Side-chain edits in a minibinder against an anti-sigma factor antagonist

The target is an anti-sigma factor antagonist from Bacillaceae, with the sequence: MIQLSYSISGEHIVIQLSGDLDIESTELIEQELIPMLEKYQSIRLDFEKVLFVDSSGIGILMFLVQTLQEQNKEITICNVTAEVMEVLKLLQIPEILGESIFA

The starting design is a 79-residue minibinder: PNFEEFVAELNELLEYARTANPDEEEMKDIYRYASGEILDYMARSNYSEEEKLEYSKELVWIAMQFHQVLRAVIRAKNQ

Here is the predicted structure of the unmutated complex.
Amino acid sequence: MIQLSYSISGEHIVIQLSGDLDIESTELIEQELIPMLEKYQSIRLDFEKVLFVDSSGIGILMFLVQTLQEQNKEITICNVTAEVMEVLKLLQIPEILGESIFA
Amino acid sequence: PNFEEFVAELNELLEYARTANPDEEEMKDIYRYASGEILDYMARSNYSEEEKLEYSKELVWIAMQFHQVLRAVIRAKNQ
């Protein structure tokens, strides 16, 4: 189960995700997070408390990033743990999205 | 299986998901299964770095298609 909290600075929002990014995250990401992000131009996803990611969670993450980029928004991801980054690297996600996203 | 065979297996499952009108729990099970198979496949692979990138792009695309089917099932339930 994933949970979110956020802090706002002007047009910039930092989203802290907490828990597991997997199939059960789909409704929160699609129905709560994406609509909330429409009014911000700069988004930072803080992964410090993301404990687990599987490839369904990767699919959700790719959908989220792609949606925001199609809206011409700036998105970055920070504080990815070594364990989660290892999973992302199995599917070459930093290479696919661009290393700069993982600032 | 080699990469082409693995992709063919995933695409068969995806086609099933698209045509069988699974409910939300069934579609979550299908996507969860496909997700696990994708990660296991790449974790066990011994491809070159260039092959890994090429194949990962295709597998990520396939995972996103499973996600789109799940989204459609969730939207139909909420209407």
């Amino acid at each position: 189960m994933i949970q979110l909290s956020y802090s706002i600075s002007g047009e910039h929002i930092v989203i802290q995700l907490s828990g597991d990014l997997d199939i059960e995250s789909t409704e929160l990401i699609e129905q709560e997070l994406i609509p909330m992000l429409e009014k911000y131009q700069s988004i930072r996803l803080d992964f410090e408390k993301v404990l687990f990611v599987d490839s369904s969670g990767i699919g959700i993450l790719m959908f989220l990033v792609q949606t925001l980029q199609e809206q011409n928004k700036e998105i970055t991801i920070c504080n990815v743990t070594a364990e989660v980054m290892e999973v992302l690297k199995l599917l070459q996600i930093p290479e696919i999205l661009g290393e700069s996203i993982f600032a | 299986p080699n990469f082409e065979e693995f992709v063919a297996e995933l695409n068969e499952l995806l086609e099933y998901a698209r045509t069988a009108n699974p409910d939300e729990e069934e579609m979550k099970d299908i996507y969860r299964y496909a997700s696990g198979e994708i990660l296991d496949y790449m974790a066990r692979s011994n491809y070159s770095e260039e092959e890994k990138l090429e194949y990962s792009k295709e597998l990520v695309w396939i995972a996103m298609q499973f996600h789109q089917v799940l989204r459609a099932v969730i939207r139909a339930k909420n209407q």

The site is largely helical. Target S55 and S56 lie near its middle, beside a hydrophobic surface formed by I58, I60, M62 and F63. On one side the target presents I23, T26 and the acidic E24, E27 and E30, and on the other L90, L91, Q92 and I96. The binder meets this surface with its second and third helices. All structures and binding outcomes described here are computed predictions, and none comes from an experiment.

Each round makes one or more edits to the running best, initially the starting design, and compares the variant with it. Edits always refer to binder residues and are carried forward only when the variant ranks higher.

Round 1 combines Y31I + S56R + Q68E. Binder Y31, on helix 2, rests against target I23 and hydrogen-bonds to the backbone of target S56. On helix 3, binder S56 lies against target L91 and Q92, while Q68 grazes target F63. The combination is predicted to be strongly deleterious. The variant cannot be placed reliably on the target, so its contacts are unknown. Losing the tyrosine and crowding position 56 are both plausible causes.

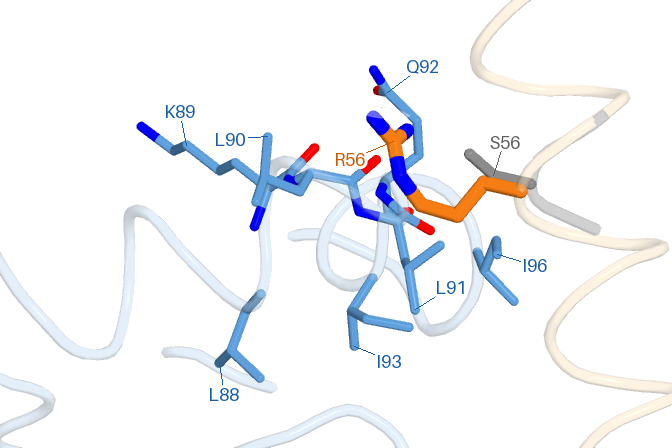
S56R near target L91 and Q92, with the variant laid onto the earlier pose, the old side chain gray, the new one orange and target residues blue. The close-ups each come from a single predicted structure, whose polar contacts are dashed; only those that persist from model to model count as bonds in the text.

Round 2 makes the single edit K28L on helix 2, where the lysine touches target I23 and forms a salt bridge with target E24. The edit is expected to reduce affinity sharply. Leucine keeps the I23 contact but cannot pair with the glutamate, and binder H67 also loses contact with target F63. Removing a positive charge beside an acidic patch probably contributes, though it may not explain the whole loss.

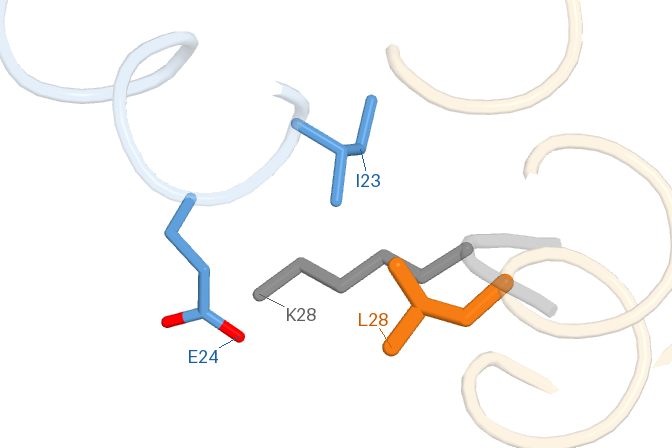
K28L beside target I23 and E24.

Round 3 tries I38S + H67W + I74H. Binder I38, on helix 2, contacts target L91. On helix 3, H67 sits against target I60 and F63, and I74 against target E27. The set is predicted to boost binding, and all three edits enter the running best. S38 hardly reaches L91, W67 adds target T26 to the histidine's contacts, and H74 hydrogen-bonds to T26. A larger, more hydrophobic ring at 67 may help, but no edit can be credited separately. The gain comes even though binder K28 and R32 lose their salt bridges to target E24.

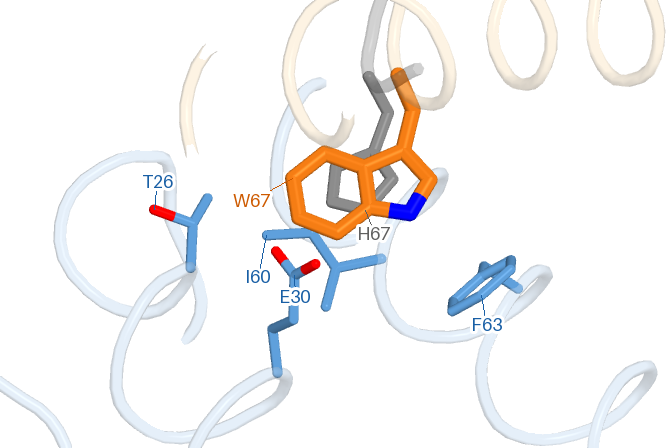
H67W among target T26, E30, I60 and F63.

In round 4 the edits are M42W + L70I + R71Y. Binder M42, on helix 2, leans on target L91. On helix 3, L70 brushes target I23 and T26, while R71 lies against target F63 and forms a salt bridge with target E30. Together they are predicted to diminish binding greatly. No dependable binding arrangement emerges. Added bulk at 42 or the missing charge at 71 could be responsible, but the effects cannot be separated.

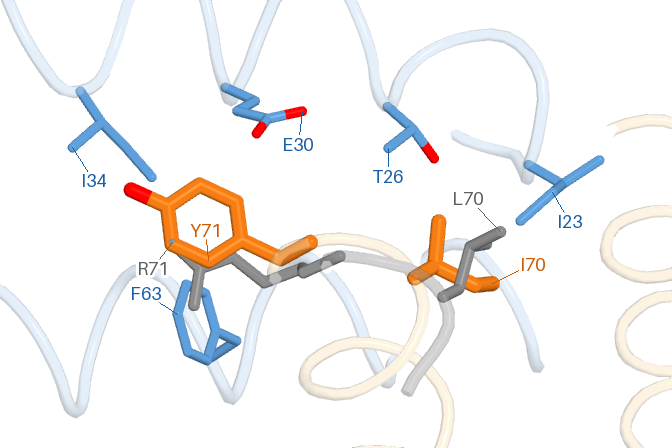
R71Y and L70I with target I23, T26, E30 and F63.

Round 5 tests K57R, at a helix 3 lysine that contacts target I96. The exchange is predicted to be neutral, and lysine stays. Arginine makes the same contact, which suggests that either long, positively charged side chain serves here.

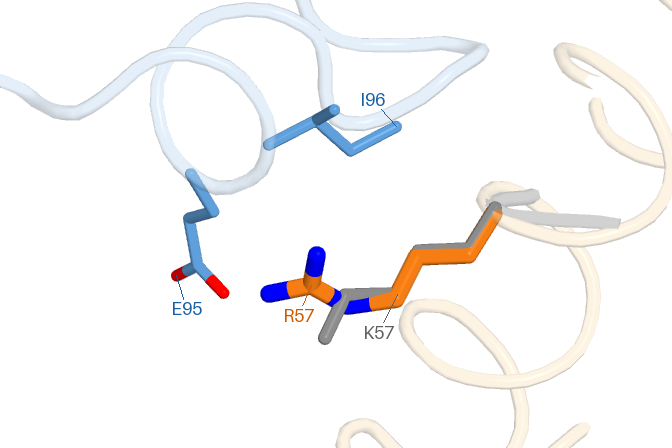
K57R next to target E95 and I96.

Round 6 joins K52R + S56Y + K57R along helix 3. Binder K52 just reaches target Q92, S56 fits against target L91 and Q92, and K57 meets target I96. This variant is expected to reduce affinity substantially, and its position on the target is uncertain. Because K57R alone makes little difference, suspicion falls on the other two edits, especially the large ring replacing a small serine.

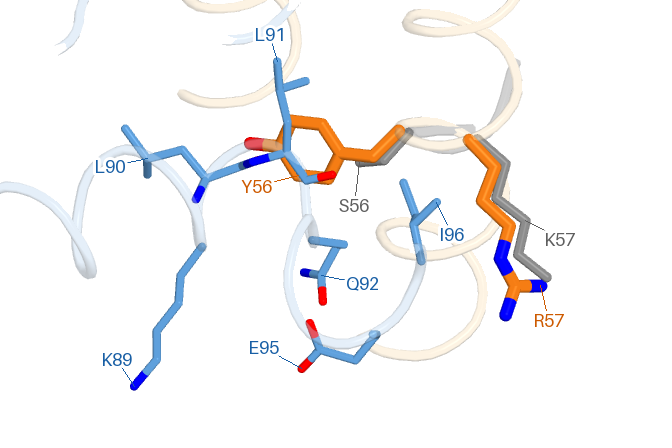
S56Y and K57R near target L91, Q92 and I96, with the variant laid onto the earlier pose.

Round 7 makes the edit W67F, where the tryptophan covers target T26, I60 and F63. The smaller ring is predicted to be beneficial and is carried forward. Phenylalanine keeps the same partners, while target E30 gains a hydrogen bond from binder H74 and loses its salt bridge with binder R75. A compact, wholly nonpolar ring probably fits this patch more comfortably than the broad indole.

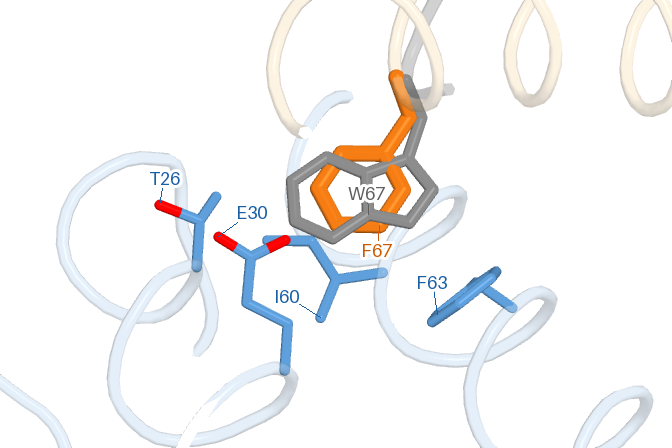
W67F against target T26, I60 and F63.

Round 8 changes only binder S56, the neighbor of target L91 and Q92, with S56V. The edit is predicted to diminish binding severely, leaving no trustworthy model of the complex. Although valine might seem a natural partner for leucine, its branched side chain may be too wide for this spot, and it gives up the serine hydroxyl.

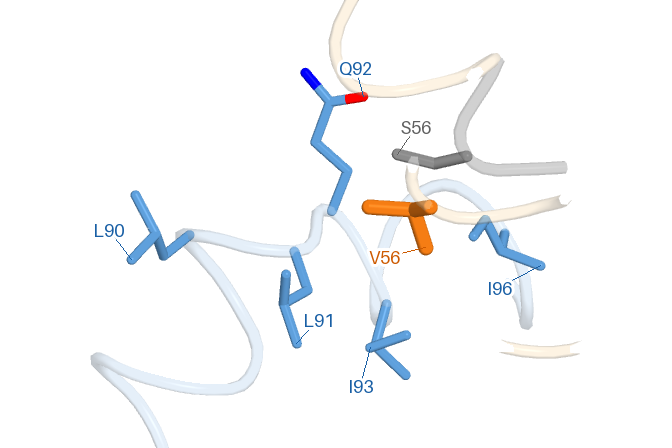
S56V beside target L90, L91, Q92 and I96.

Round 9 turns to helix 2 with S35D. Binder S35 hydrogen-bonds to target S55 and S56, including the backbone of the latter. Aspartate is predicted to be highly deleterious, and the binder no longer has a well-defined placement. The likely difficulty is burying a larger, charged group where a neutral hydroxyl fits closely.

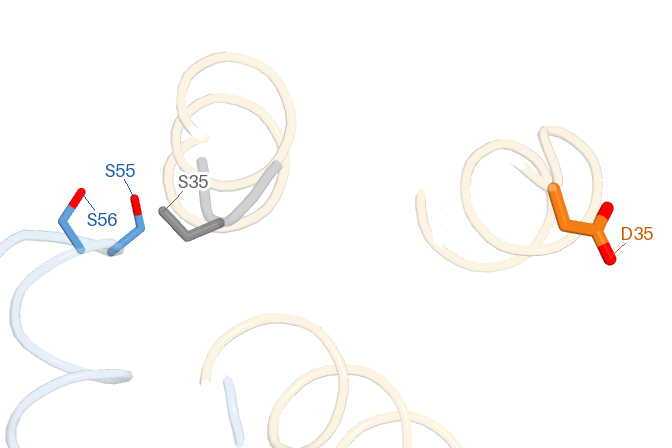
S35D at target S55 and S56, with the variant laid onto the earlier pose.

Round 10 tests S56R alone, again replacing the binder serine that adjoins target L91 and Q92. It is expected to reduce affinity markedly, and no reliable complex is obtained. This edit could therefore suffice to explain round 1, although the background differs. With valine and tyrosine also considered, position 56 appears to have little room beyond serine.

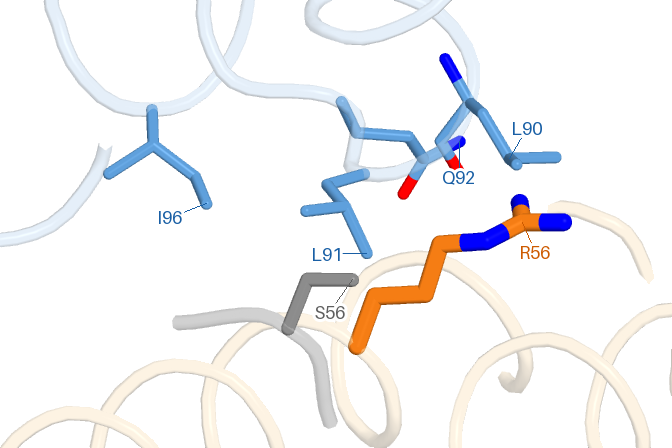
S56R with target L90, L91, Q92 and I96.

Round 11 introduces K57W at the binder lysine resting on target I96. The edit is predicted to diminish binding. Tryptophan still touches I96, so the contacts do not explain the decline. Since arginine is tolerated, charge or flexibility may matter.

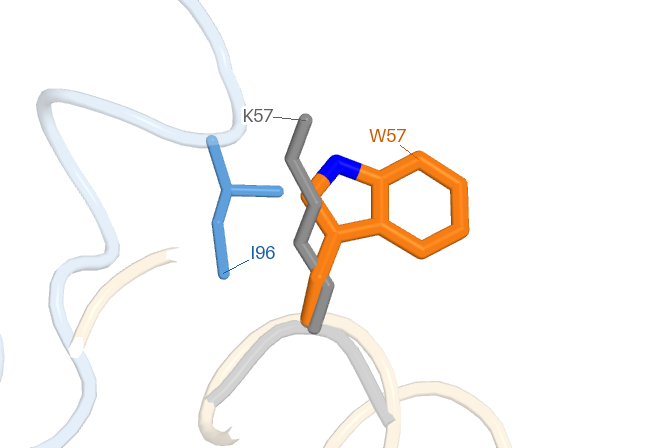
K57W beside target I96.

Round 12 combines E24R + L39M + F67I. On helix 2, binder E24 sits near the like-charged target E27, and L39 contacts target S55, L90 and L91. Binder F67 lies over target T26, I60 and F63. The net effect is predicted to be neutral, so none is kept. R24 forms a salt bridge with target E27, M39 loses target L91, and I67 trades target T26 for G59. Better charge pairing may offset poorer packing, or each edit may simply matter little.

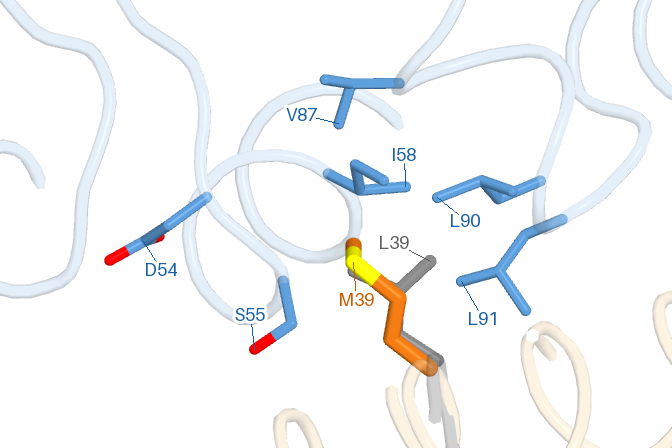
L39M among target S55, V87, L90 and L91.

Round 13 applies F67N to the same ring over target T26, I60 and F63. Asparagine is expected to reduce affinity. It makes only glancing contact with those residues, and binder H74 loses its hydrogen bond to target E30. A short polar side chain probably leaves this hydrophobic patch poorly covered.

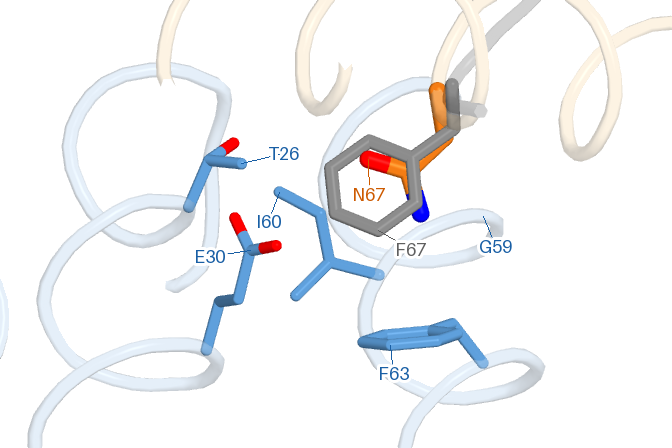
F67N facing target T26, G59, I60 and F63.

In round 14, K52Y replaces a helix 3 lysine that now lies against target Q92. The change is predicted to be strongly deleterious. Yet tyrosine retains that contact and adds a hydrogen bond to the backbone of target L90. These contacts do not account for the loss, and they show that an extra hydrogen bond need not improve a design.

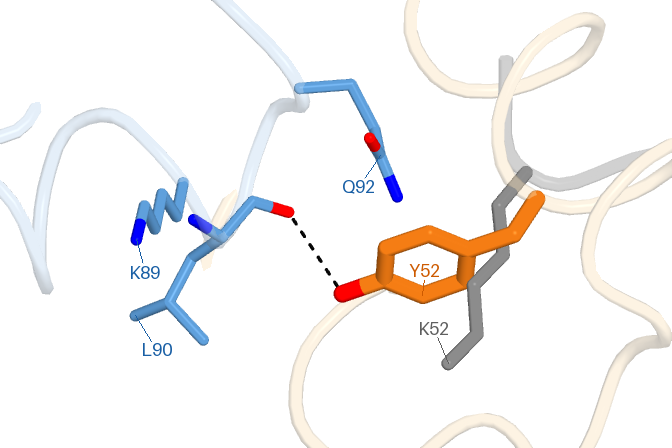
K52Y near target K89, L90 and Q92.

Round 15 groups K52S + L70D + H74K on helix 3. Binder K52 contacts target Q92, L70 skims target I23 and T26, and H74 touches target E27 and hydrogen-bonds to target E30. The trio is predicted to diminish binding steeply. S52 and K74 make only marginal contact, while D70 meets I23 and hydrogen-bonds to T26. A new carboxylate near the target's acidic flank may be costly, as may the weakened contacts at 52 and 74.

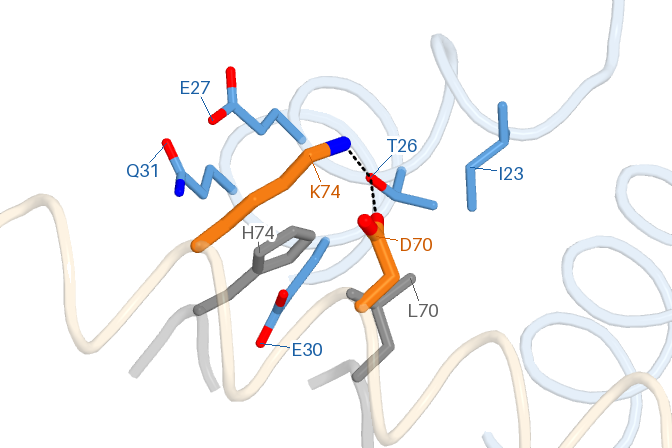
H74K and L70D with target I23, T26, E27 and E30.

Round 16 tests M42Y, where the binder methionine rests on target L91. The substitution is expected to reduce affinity greatly. Tyrosine reaches target L90 and L91 and hydrogen-bonds to Q92, but binder S56 and V60 lose their packing against L91, with the serine bonding to its backbone instead. The rigid ring may gain its contacts by disturbing its neighbors, which would also fit the result with tryptophan in round 4.

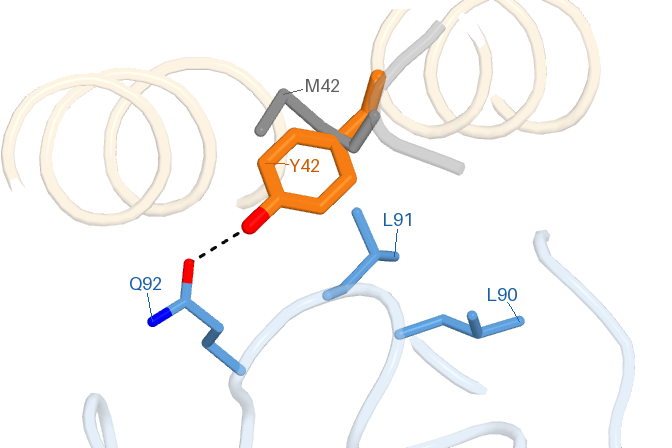
M42Y against target L90, L91 and Q92.

Round 17 makes the edit A63M at a helix 3 alanine with no consistent target contact. Methionine is expected to enhance affinity and joins the running best. It reaches target I58 and L91 without displacing other contacts. The flexible nonpolar chain probably fills space that alanine leaves empty.

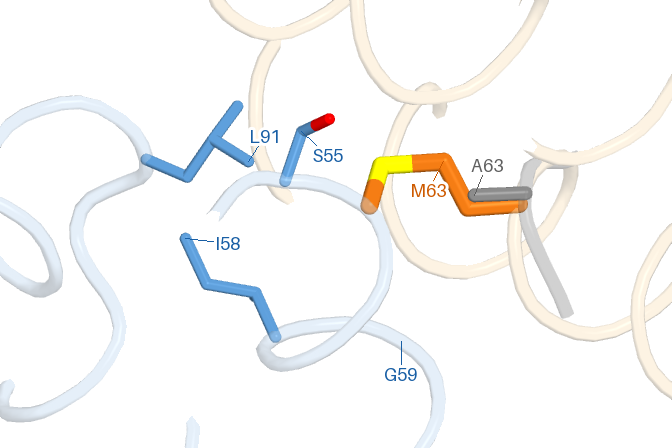
A63M among target S55, I58, G59 and L91.

Round 18 tries H74Y, where the binder histidine now touches target T26 and hydrogen-bonds to target E30. The edit is predicted to boost binding and is kept. Tyrosine hydrogen-bonds to T26 and lies across T26, E27 and E30, while binder K28 regains its salt bridge with target E24. The longer aromatic side chain seems to cover more of this helix while still offering a polar group.

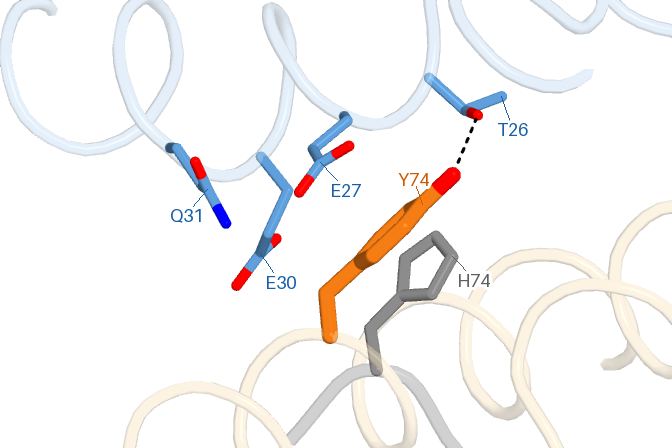
H74Y alongside target T26, E27, E30 and Q31.

The best design overall carries I38S + A63M + H67F + I74Y relative to the start. It is predicted to bind far better, with a confidently modelled interface, and its sequence is: PNFEEFVAELNELLEYARTANPDEEEMKDIYRYASGESLDYMARSNYSEEEKLEYSKELVWIMMQFFQVLRAVYRAKNQ

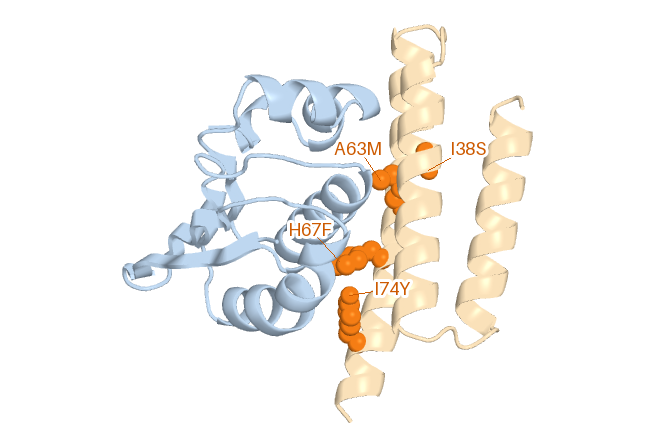
The final complex, with the target pale blue, the binder pale orange and the side chains that differ from the start as orange spheres.

The predictions favor a binder that covers the target's hydrophobic middle with well-fitted nonpolar side chains: methionine at 63 against target I58 and L91, and phenylalanine at 67 against target I60 and F63. Toward the acidic flank they favor tyrosine at 74 and lysine at 28. Binder Y31, L39, V60, M64 and R71 also carry the modelled interface, although none is tested alone, and the separate value of serine at 38 is unknown.

The predictions also favor keeping the small binder serines at 35 and 56, a flexible methionine at 42, lysine at 52, and lysine or arginine at 57. They disfavor a negative charge at 35, anything tried that is bulkier than serine at 56, a short polar residue at 67, and aromatic rings at 42, 52 or 57. Added size appears useful where there is space to fill, as at 63, and costly where the binder already sits close to target L91 and Q92.